Side-chain swaps in a minibinder against a Microbacterium regulator

The target is the anaerobic benzoate catabolism transcriptional regulator from Microbacterium.

Target sequence: MVDTERSSALAHVIKTFRTEHVKMSRKELAKRSGVNESTIQKIEDGRSPNPGIFTIAAIAVELGLDVTDLLRRRTGPLRPQSLPRPAAPKSADDS

Starting binder: EIAELRALLKGPHSLEEKALAYIQLLSLAIRNDDEVDLPPIIDEMREFIKEVRDEEGPEKADILEKILKRLERKAKAKKKKKKKKKKKKKKKK

Backbone model:
């Protein structure tokens, strides 16, 4: 049974950073990350609550998020160790 | 944080754990550009990707390679912005 709260947290963080921090479309994120747009949409809709580790890593890099933080928000097994907060709140150009 | 990631890369961790550490390390290095030397970390990740290709197969290695290329592009764009600021001081024509 999927933990709806954890699934919502992952979906919320990814969508919020994509739309508010990086300000890119799902299509653009898909192009940059190499993750299919449909996969990104499913993750953001909470329909893919346990994406593959490398899928999460690809998305996190493009959004400037802490990969381990996103992995903790999956419902699958994970080793959430001492890695810290989001790695970068913005793309390279803002400050 | 960075020291913890470097220690993880030296330890007996799985390829997936090491891959995540490299990605996080490069992401932090790009953010903290003046504290961490990016080229050595990029070279280390390239060598690690070869290990992943040998051990896990080309599919996982190709994913990691795309991530590395994206991180390199982000680092390159950030360095170009820094060069613009320094160029304003030097005024080369």
């Amino acid at each position: 049974m999927v933990d709806t709260e954890r699934s919502s947290a992952l979906a919320h963080v990814i969508k919020t950073f994509r739309t508010e921090h990086v300000k890119m479309s799902r299509k653009e994120l898909a192009k940059r990350s190499g993750v299919n747009e449909s996969t990104i949409q499913k993750i953001e809709d909470g329909r893919s609550p346990n994406p593959g580790i490398f899928t999460i890593a690809a998305i996190a890099v493009e959004l400037g998020l802490d990969v381990t933080d996103l992995l903790r928000r999956r419902t699958g097994p994970l080793r959430p160790q001492s890695l810290p907060r989001p790695a970068a709140p913005k793309s390279a150009d803002d400050s | 944080e960075i020291a913890e990631l470097r220690a993880l890369l030296k330890g007996p961790h799985s390829l997936e754990e090491k891959a995540l550490a490299y990605i996080q390390l490069l992401s932090l290095a790009i953010r903290n550009d003046d504290e961490v030397d990016l080229p050595p970390i990029i070279d280390e990740m390239r060598e690690f990707i070869k290990e992943v290709r040998d051990e896990e197969g080309p599919e996982k290695a190709d994913i990691l390679e795309k991530i590395l290329k994206r991180l390199e592009r982000k680092a390159k764009a950030k360095k170009k912005k820094k060069k613009k600021k320094k160029k304003k001081k030097k005024k080369k024509k």

All structures and binding effects here are computed predictions that only experiments could confirm.

Aspartate in place of Lys60 with lysine in place of Ile63, both in binder helix 4, is predicted to be advantageous. Both positions still touch target Phe54, but the binder resettles, bringing Ile23 against target Val67 and Gln24 against target Thr68. The wider interface may explain the gain, which belongs to the pair. This candidate becomes the parent sequence, the basis for further swaps.

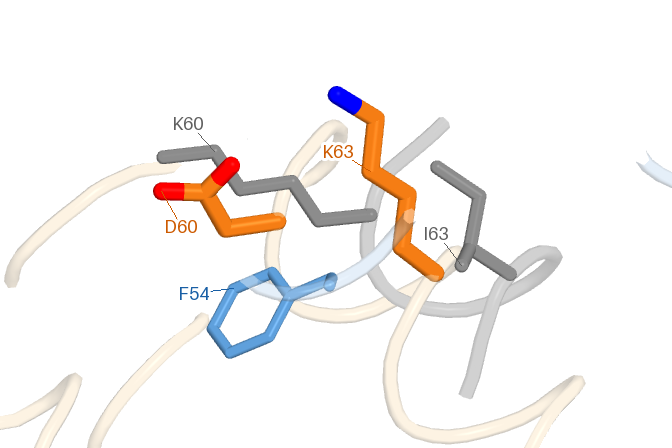
Aspartate in place of Lys60 and lysine in place of Ile63 beside target Phe54, with old side chains gray, new ones orange and target residues blue. Here and below, any dashes link polar atoms that lie close in one sampled model; some don't hold up in repeat predictions, and the text doesn't count them.

Proline in place of Glu17 with lysine in place of Arg70 is predicted to be damaging. The parent's Glu17 only grazes target Leu71, while Arg70 hydrogen-bonds to the backbone of target Arg32 and Ser33. The candidate cannot be placed reliably. Proline may disturb helix 2, and lysine offers fewer hydrogen-bond donors than arginine.

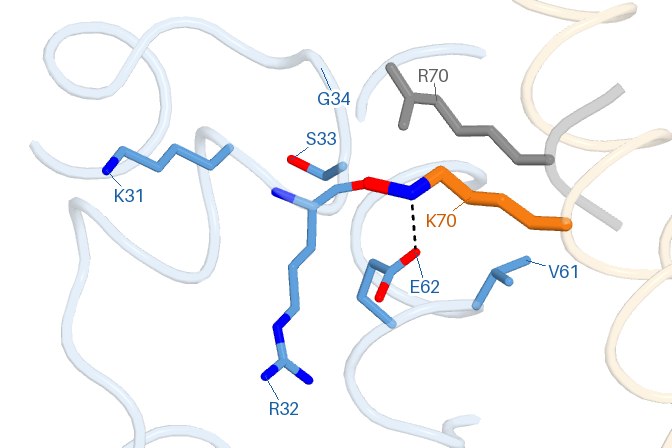
Lysine in place of Arg70, near target Arg32, Ser33 and Glu62.

With tyrosine in place of Leu5 and glutamate in place of Asp60, the predicted effect is damaging. Position 5, in helix 1, trades a faint contact with target Thr68 for a hydrogen bond to target Asp66. However, the longer Glu60 hardly reaches target Phe54, and binder Gln24 leaves target Thr68, losses that may outweigh the new bond.

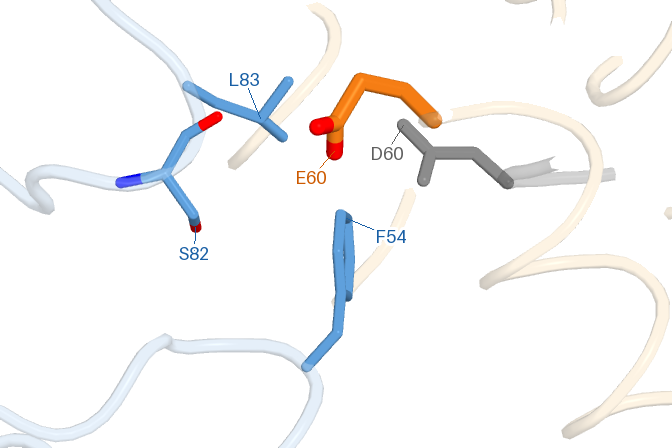
Glutamate in place of Asp60, with target Phe54, Ser82 and Leu83.

Phenylalanine in place of Leu71, in helix 4, is predicted to be damaging. Either side chain rests on target Val61, but binder Leu20 now loses target Val67, and Gln24 loses target Asp66 and its backbone bond to target Val67. The bulkier ring seems to loosen helix 2's hold.

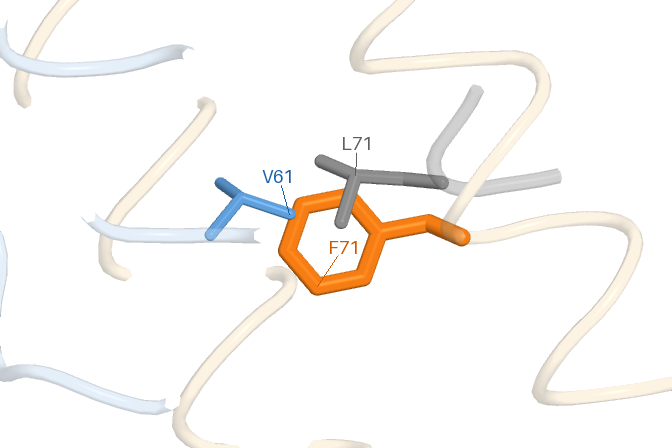
Phenylalanine in place of Leu71, beside target Val61.

Alanine in place of Ile67 together with threonine in place of Arg70 is predicted to be advantageous. Ile67 only skims target Phe54, Ala57 and Ala58, whereas alanine sits against target Val61. Threonine gives up arginine's backbone bonds but meets target Val61 and hydrogen-bonds to target Glu62. The binder repositions: Glu16 and Val52 gain target Phe54 and Ile23 gains target Val61, while Gln24 loses its hold around target Asp66 to Thr68. Smaller side chains plausibly let helix 4 seat more closely. Both swaps join the parent sequence.

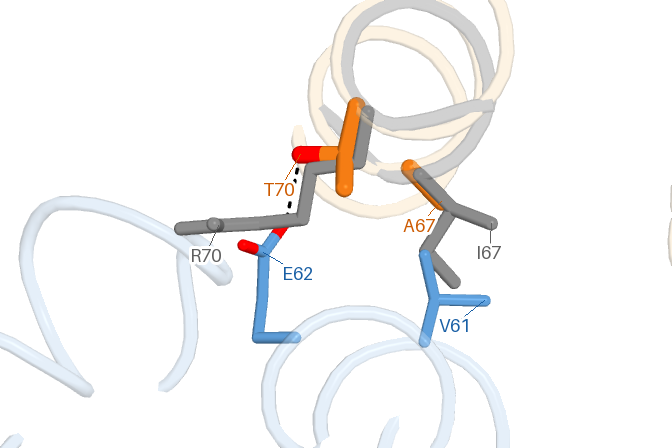
Threonine in place of Arg70 and alanine in place of Ile67 near target Val61 and Glu62, with the old binder overlaid on the new pose.

Valine in place of Leu20, in helix 2, is predicted to be advantageous. Leucine touches target Ile53, Val67 and Leu71, and valine keeps only Val67. The contacts alone do not explain the gain, though a compact hydrophobic group may fit more comfortably. Val20 is carried forward.

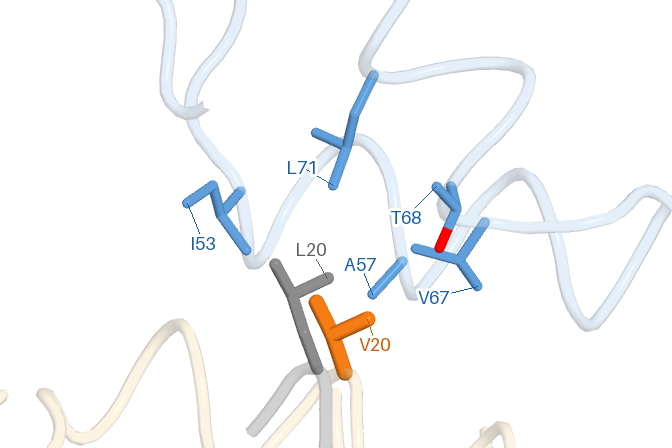
Valine in place of Leu20, among target Ile53, Val67 and Leu71.

The next candidate has isoleucine in place of both Ala19 and Val52, serine in place of Asp60 and glutamate in place of Leu64, and is predicted to be severely damaging. All these positions touch target Phe54 in the parent. In a different binding arrangement, Ile52 and Ser60 disengage, Ile19 adds target Ile53, and Glu64 hydrogen-bonds to the backbone of target Ile53 and Phe54. Those bonds apparently cannot replace the original cradle around the ring.

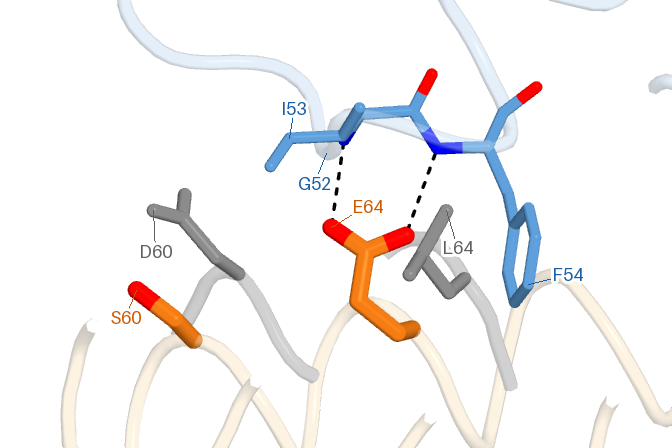
Glutamate in place of Leu64 and serine in place of Asp60 near target Ile53 and Phe54, with the old binder overlaid on the new pose.

Tyrosine in place of Asp60 with arginine in place of Lys74 is predicted to be strongly damaging. Tyr60 stays on target Phe54. Arg74 bonds to the backbone of target Val61 and Glu62, where lysine makes only slight contact, and binder Gln24 bonds to target Asp66. But binder Lys63 loses its hydrogen bond to target Thr55, and Lys66 leaves target Arg32 and Ser33, suggesting that the middle of helix 4 matters more.

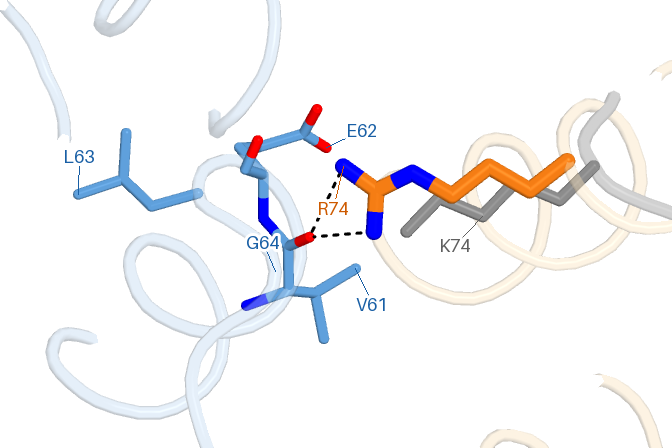
Arginine in place of Lys74, near target Val61 and Glu62.

Isoleucine in place of Leu15, methionine in place of Val20, valine in place of Ile23 and threonine in place of Lys66 are together predicted to be damaging. Ile15 meets target Phe54 more fully, Met20 moves from target Val67 to Leu71, and Val23 exchanges target Val61 for Val67. Lys66 lies along target Arg32, Ser33 and Gly34, but the short threonine reaches only Ser33, one possible cost among several.

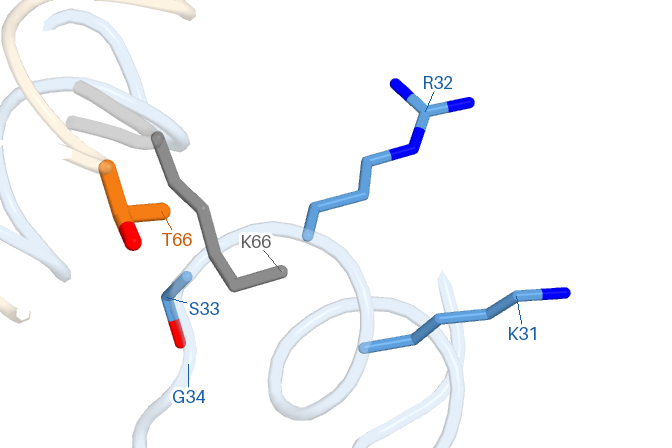
Threonine in place of Lys66, beside target Arg32, Ser33 and Gly34.

For tyrosine in place of Gln24, methionine in place of Lys63, glutamine in place of Lys66 and valine in place of Ala67, the prediction is severely damaging. Tyr24 bonds to target Asp66 instead of Thr68, and Val67 adds target Ala57 and Ala58. Lys63 spans target Gly34, Val35, Phe54 and Ala58 and bonds to Thr55; methionine, lacking the amine, keeps only Phe54. Gln66 loses target Arg32. The binder also slides, costing Glu16, Val20 and Ile23 contacts, perhaps because position 67 is bulkier.

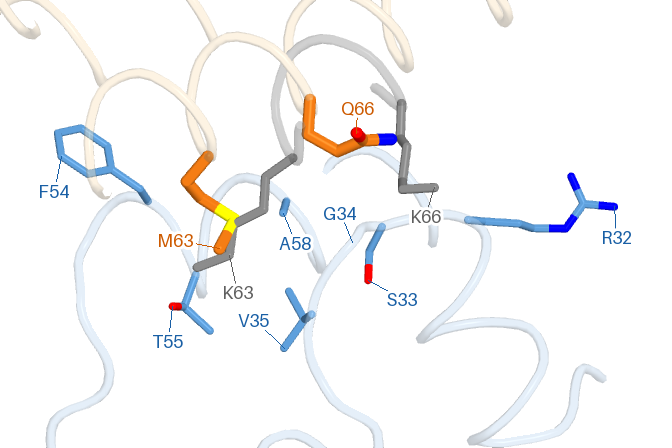
Methionine in place of Lys63 and glutamine in place of Lys66, with target Arg32, Gly34, Phe54 and Thr55.

Arginine in place of Pro40, asparagine in place of Asp60, glutamine in place of Lys63 and alanine in place of Lys66 make a combination predicted to be damaging. Position 40 stays off the interface, and Asn60 retains target Phe54. Gln63 bonds to the backbone of target Gly34 but loses target Phe54 and Thr55, while Ala66 keeps only target Ser33. The lysines' reach again looks useful.

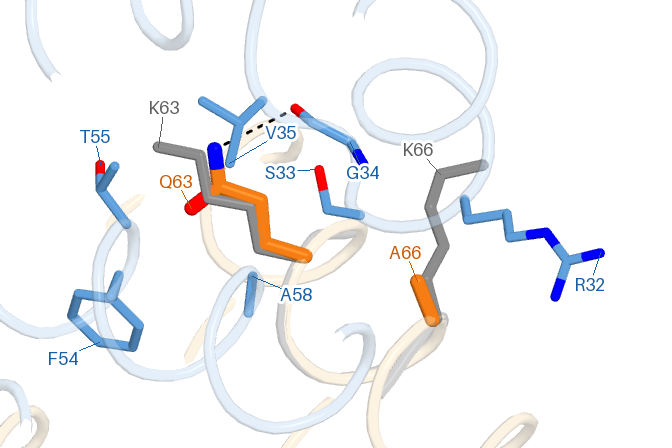
Glutamine in place of Lys63 and alanine in place of Lys66, near target Ser33, Gly34 and Thr55.

A candidate with arginine in place of both Glu16 and Lys63, aspartate in place of Leu64 and tyrosine in place of Lys66 is predicted to be strongly damaging. The binder docks differently. Arg16 moves from target Ile53 and Phe54 to Thr68 and Leu71, Arg63 has no lasting partner, and Tyr66 merely brushes target Asn36. Asp64, like glutamate earlier, bonds to the backbone of target Ile53 and Phe54, suggesting that an acid here encourages another arrangement.

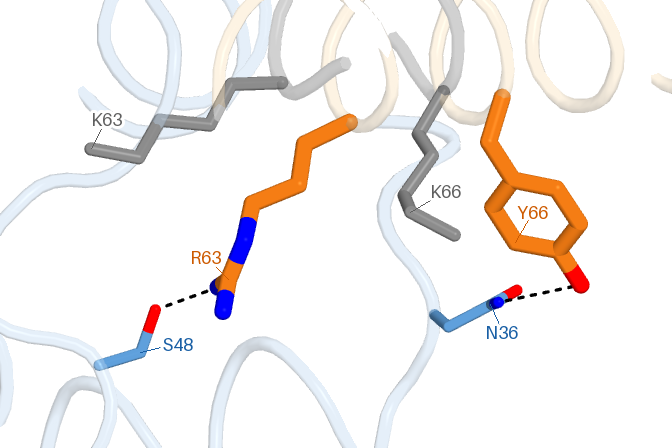
Arginine in place of Lys63 and tyrosine in place of Lys66 with target Asn36 and Ser48, the old binder overlaid on the new pose.

Glycine in place of Asp37, isoleucine in place of Leu38, lysine in place of Asp62 and glutamine in place of Lys93 are jointly predicted to be advantageous. These positions, in helices 3 and 4 and at the chain's end, make no stable target contact before or after. Binder Lys66 gains a hydrogen bond to the backbone of target Lys31, so the benefit is probably indirect. All four enter the parent sequence.

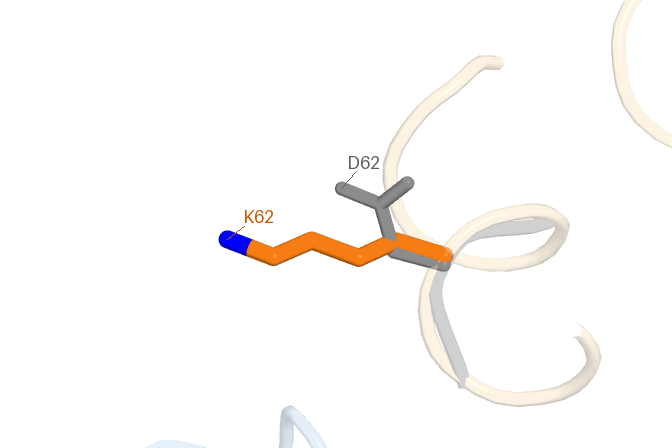
Lysine in place of Asp62, with the old binder overlaid on the new pose and no target residue near enough to draw.

Asparagine in place of Glu56 with phenylalanine in place of Lys74 is predicted to be damaging. The shorter side chain at 56, in helix 3, largely withdraws from target Phe54. Lys74 grazes target Val61 and Gly64, the ring grazes only Val61, and the binder moves.

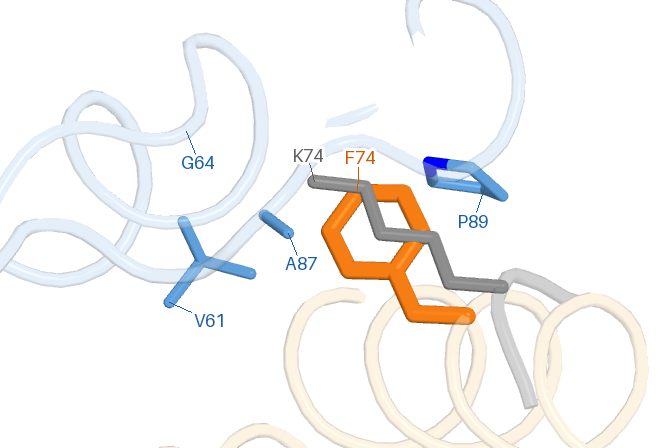
Phenylalanine in place of Lys74, with target Val61, Gly64, Ala87 and Pro89.

Combining threonine in place of Val20, alanine in place of Gln24, asparagine in place of Asp60 and lysine in place of Leu64 is predicted to be severely damaging. No dependable complex emerges. The swaps remove Gln24's bond to target Thr68 and put polar groups where Val20 and Leu64 cover target Val67 and Phe54, which probably suits those hydrophobic surfaces poorly.

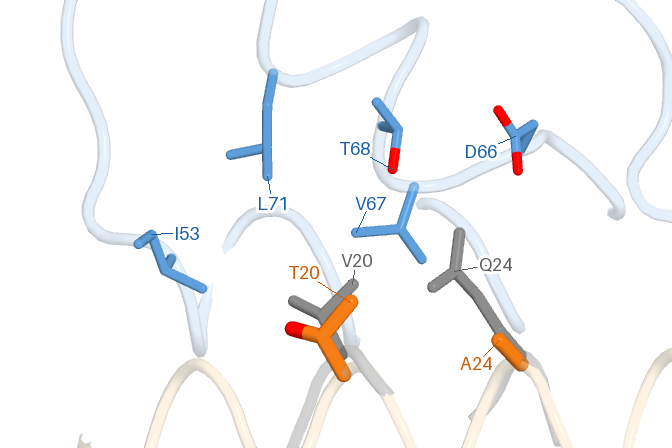
Threonine in place of Val20 and alanine in place of Gln24 near target Val67 and Thr68, with the candidate overlaid on the parent's pose.

On its own, phenylalanine in place of Lys74 is predicted to be damaging. Again the ring scarcely meets target Val61 and the binder is displaced, so this swap carries a cost even with Glu56 intact. It seems to find no surface to bury against.

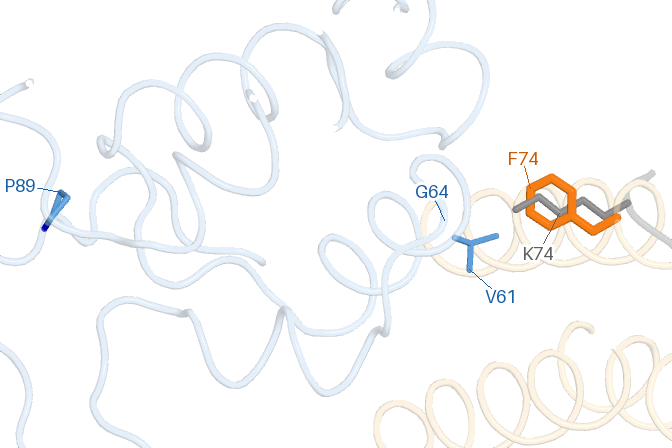
Phenylalanine in place of Lys74, near target Val61, Gly64 and Pro89.

Arginine in place of Glu16, valine in place of Ile23, alanine in place of Asp60 and histidine in place of Lys74 are predicted to be strongly damaging as a set. The parent uses these positions against target Ile53, Phe54 and Val61. The candidate's placement is too uncertain to reveal new contacts or single out a cause.

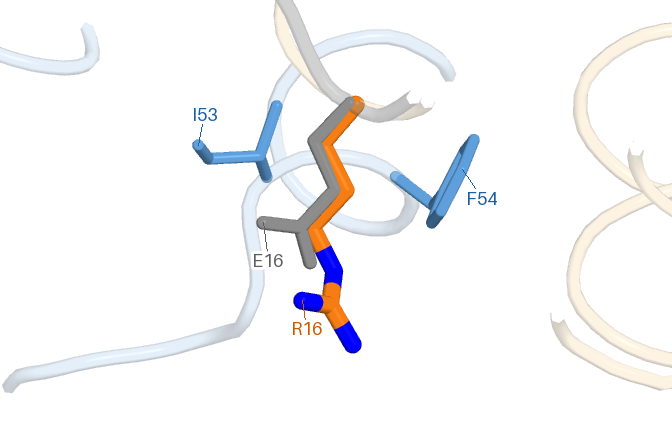
Arginine in place of Glu16 near target Ile53 and Phe54, with the candidate overlaid on the parent's pose.

Arginine in place of Glu16, alone, is predicted to be severely damaging. It still lies against target Ile53 and Phe54, although the binder's seating changes. The contacts do not account for so large a loss; reversed charge or added bulk may be responsible. This swap could explain much of the damage in the earlier candidates containing it.

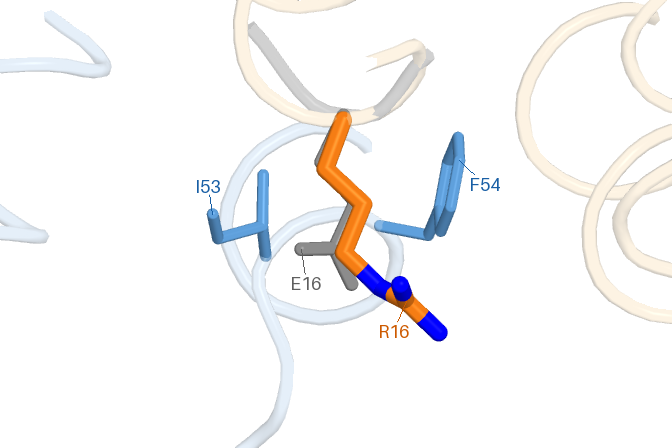
Arginine in place of Glu16, beside target Ile53 and Phe54.

Histidine in place of Gln24 with phenylalanine in place of Lys74 is predicted to be damaging. Histidine preserves the hydrogen bond to target Thr68, while Phe74 remains in marginal contact with target Val61. Since Phe74 is costly by itself, histidine need not be at fault.

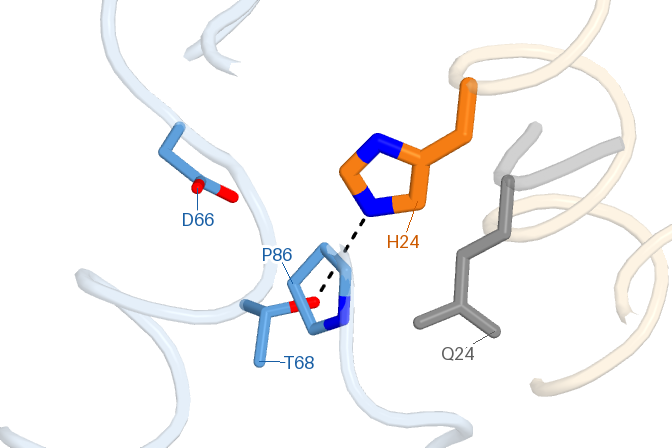
Histidine in place of Gln24, with target Asp66, Thr68 and Pro86.

The best design overall is the parent sequence carrying Val20, Gly37, Ile38, Asp60, Lys62, Lys63, Ala67, Thr70 and Gln93. It is predicted to be highly advantageous relative to the start, with a confidently modelled interface.

Final binder: EIAELRALLKGPHSLEEKAVAYIQLLSLAIRNDDEVGIPPIIDEMREFIKEVRDEEGPEDAKKLEKALKTLERKAKAKKKKKKKKKKKKKKKQ

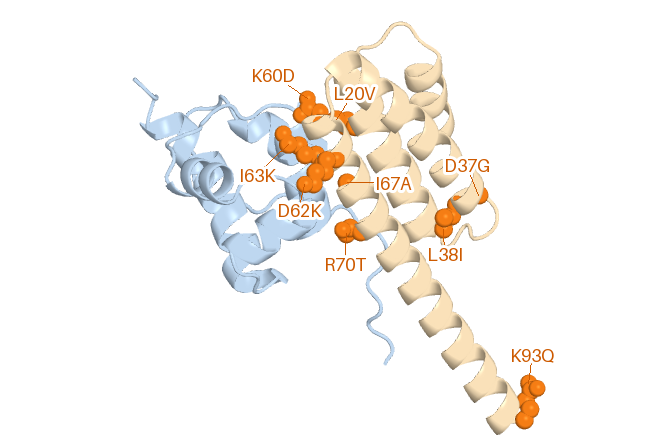
The whole final complex, with the target pale blue, the binder pale orange and side chains that differ from the start as orange spheres.

The predictions favor a binder that surrounds target Phe54 and covers target Val61 and Val67. Around Phe54, that means hydrophobic Ala19, Val52 and Leu64, joined by acidic Glu16, Glu56 and Asp60. Against Val61 they favor aliphatic Ile23 and Leu71 with the small pair Ala67 and Thr70, the threonine also bonding to target Glu62. A compact valine at binder position 20 suits target Val67. At the edges, long lysines at 63 and 66 reach target Thr55 and the stretch from Lys31 to Val35, while Gln24 offers a hydrogen bond to target Thr68.

The clearest things to avoid, each tested singly, are arginine at binder position 16, phenylalanine at 71 or 74, and a return to leucine at 20. Charged residues at 64 and replacements for Asp60, Lys63 or Lys66 also look unfavorable, though that evidence comes only from combined swaps. Throughout, the predictions tend to favor a close fit across the existing interface over a new hydrogen bond gained at its expense.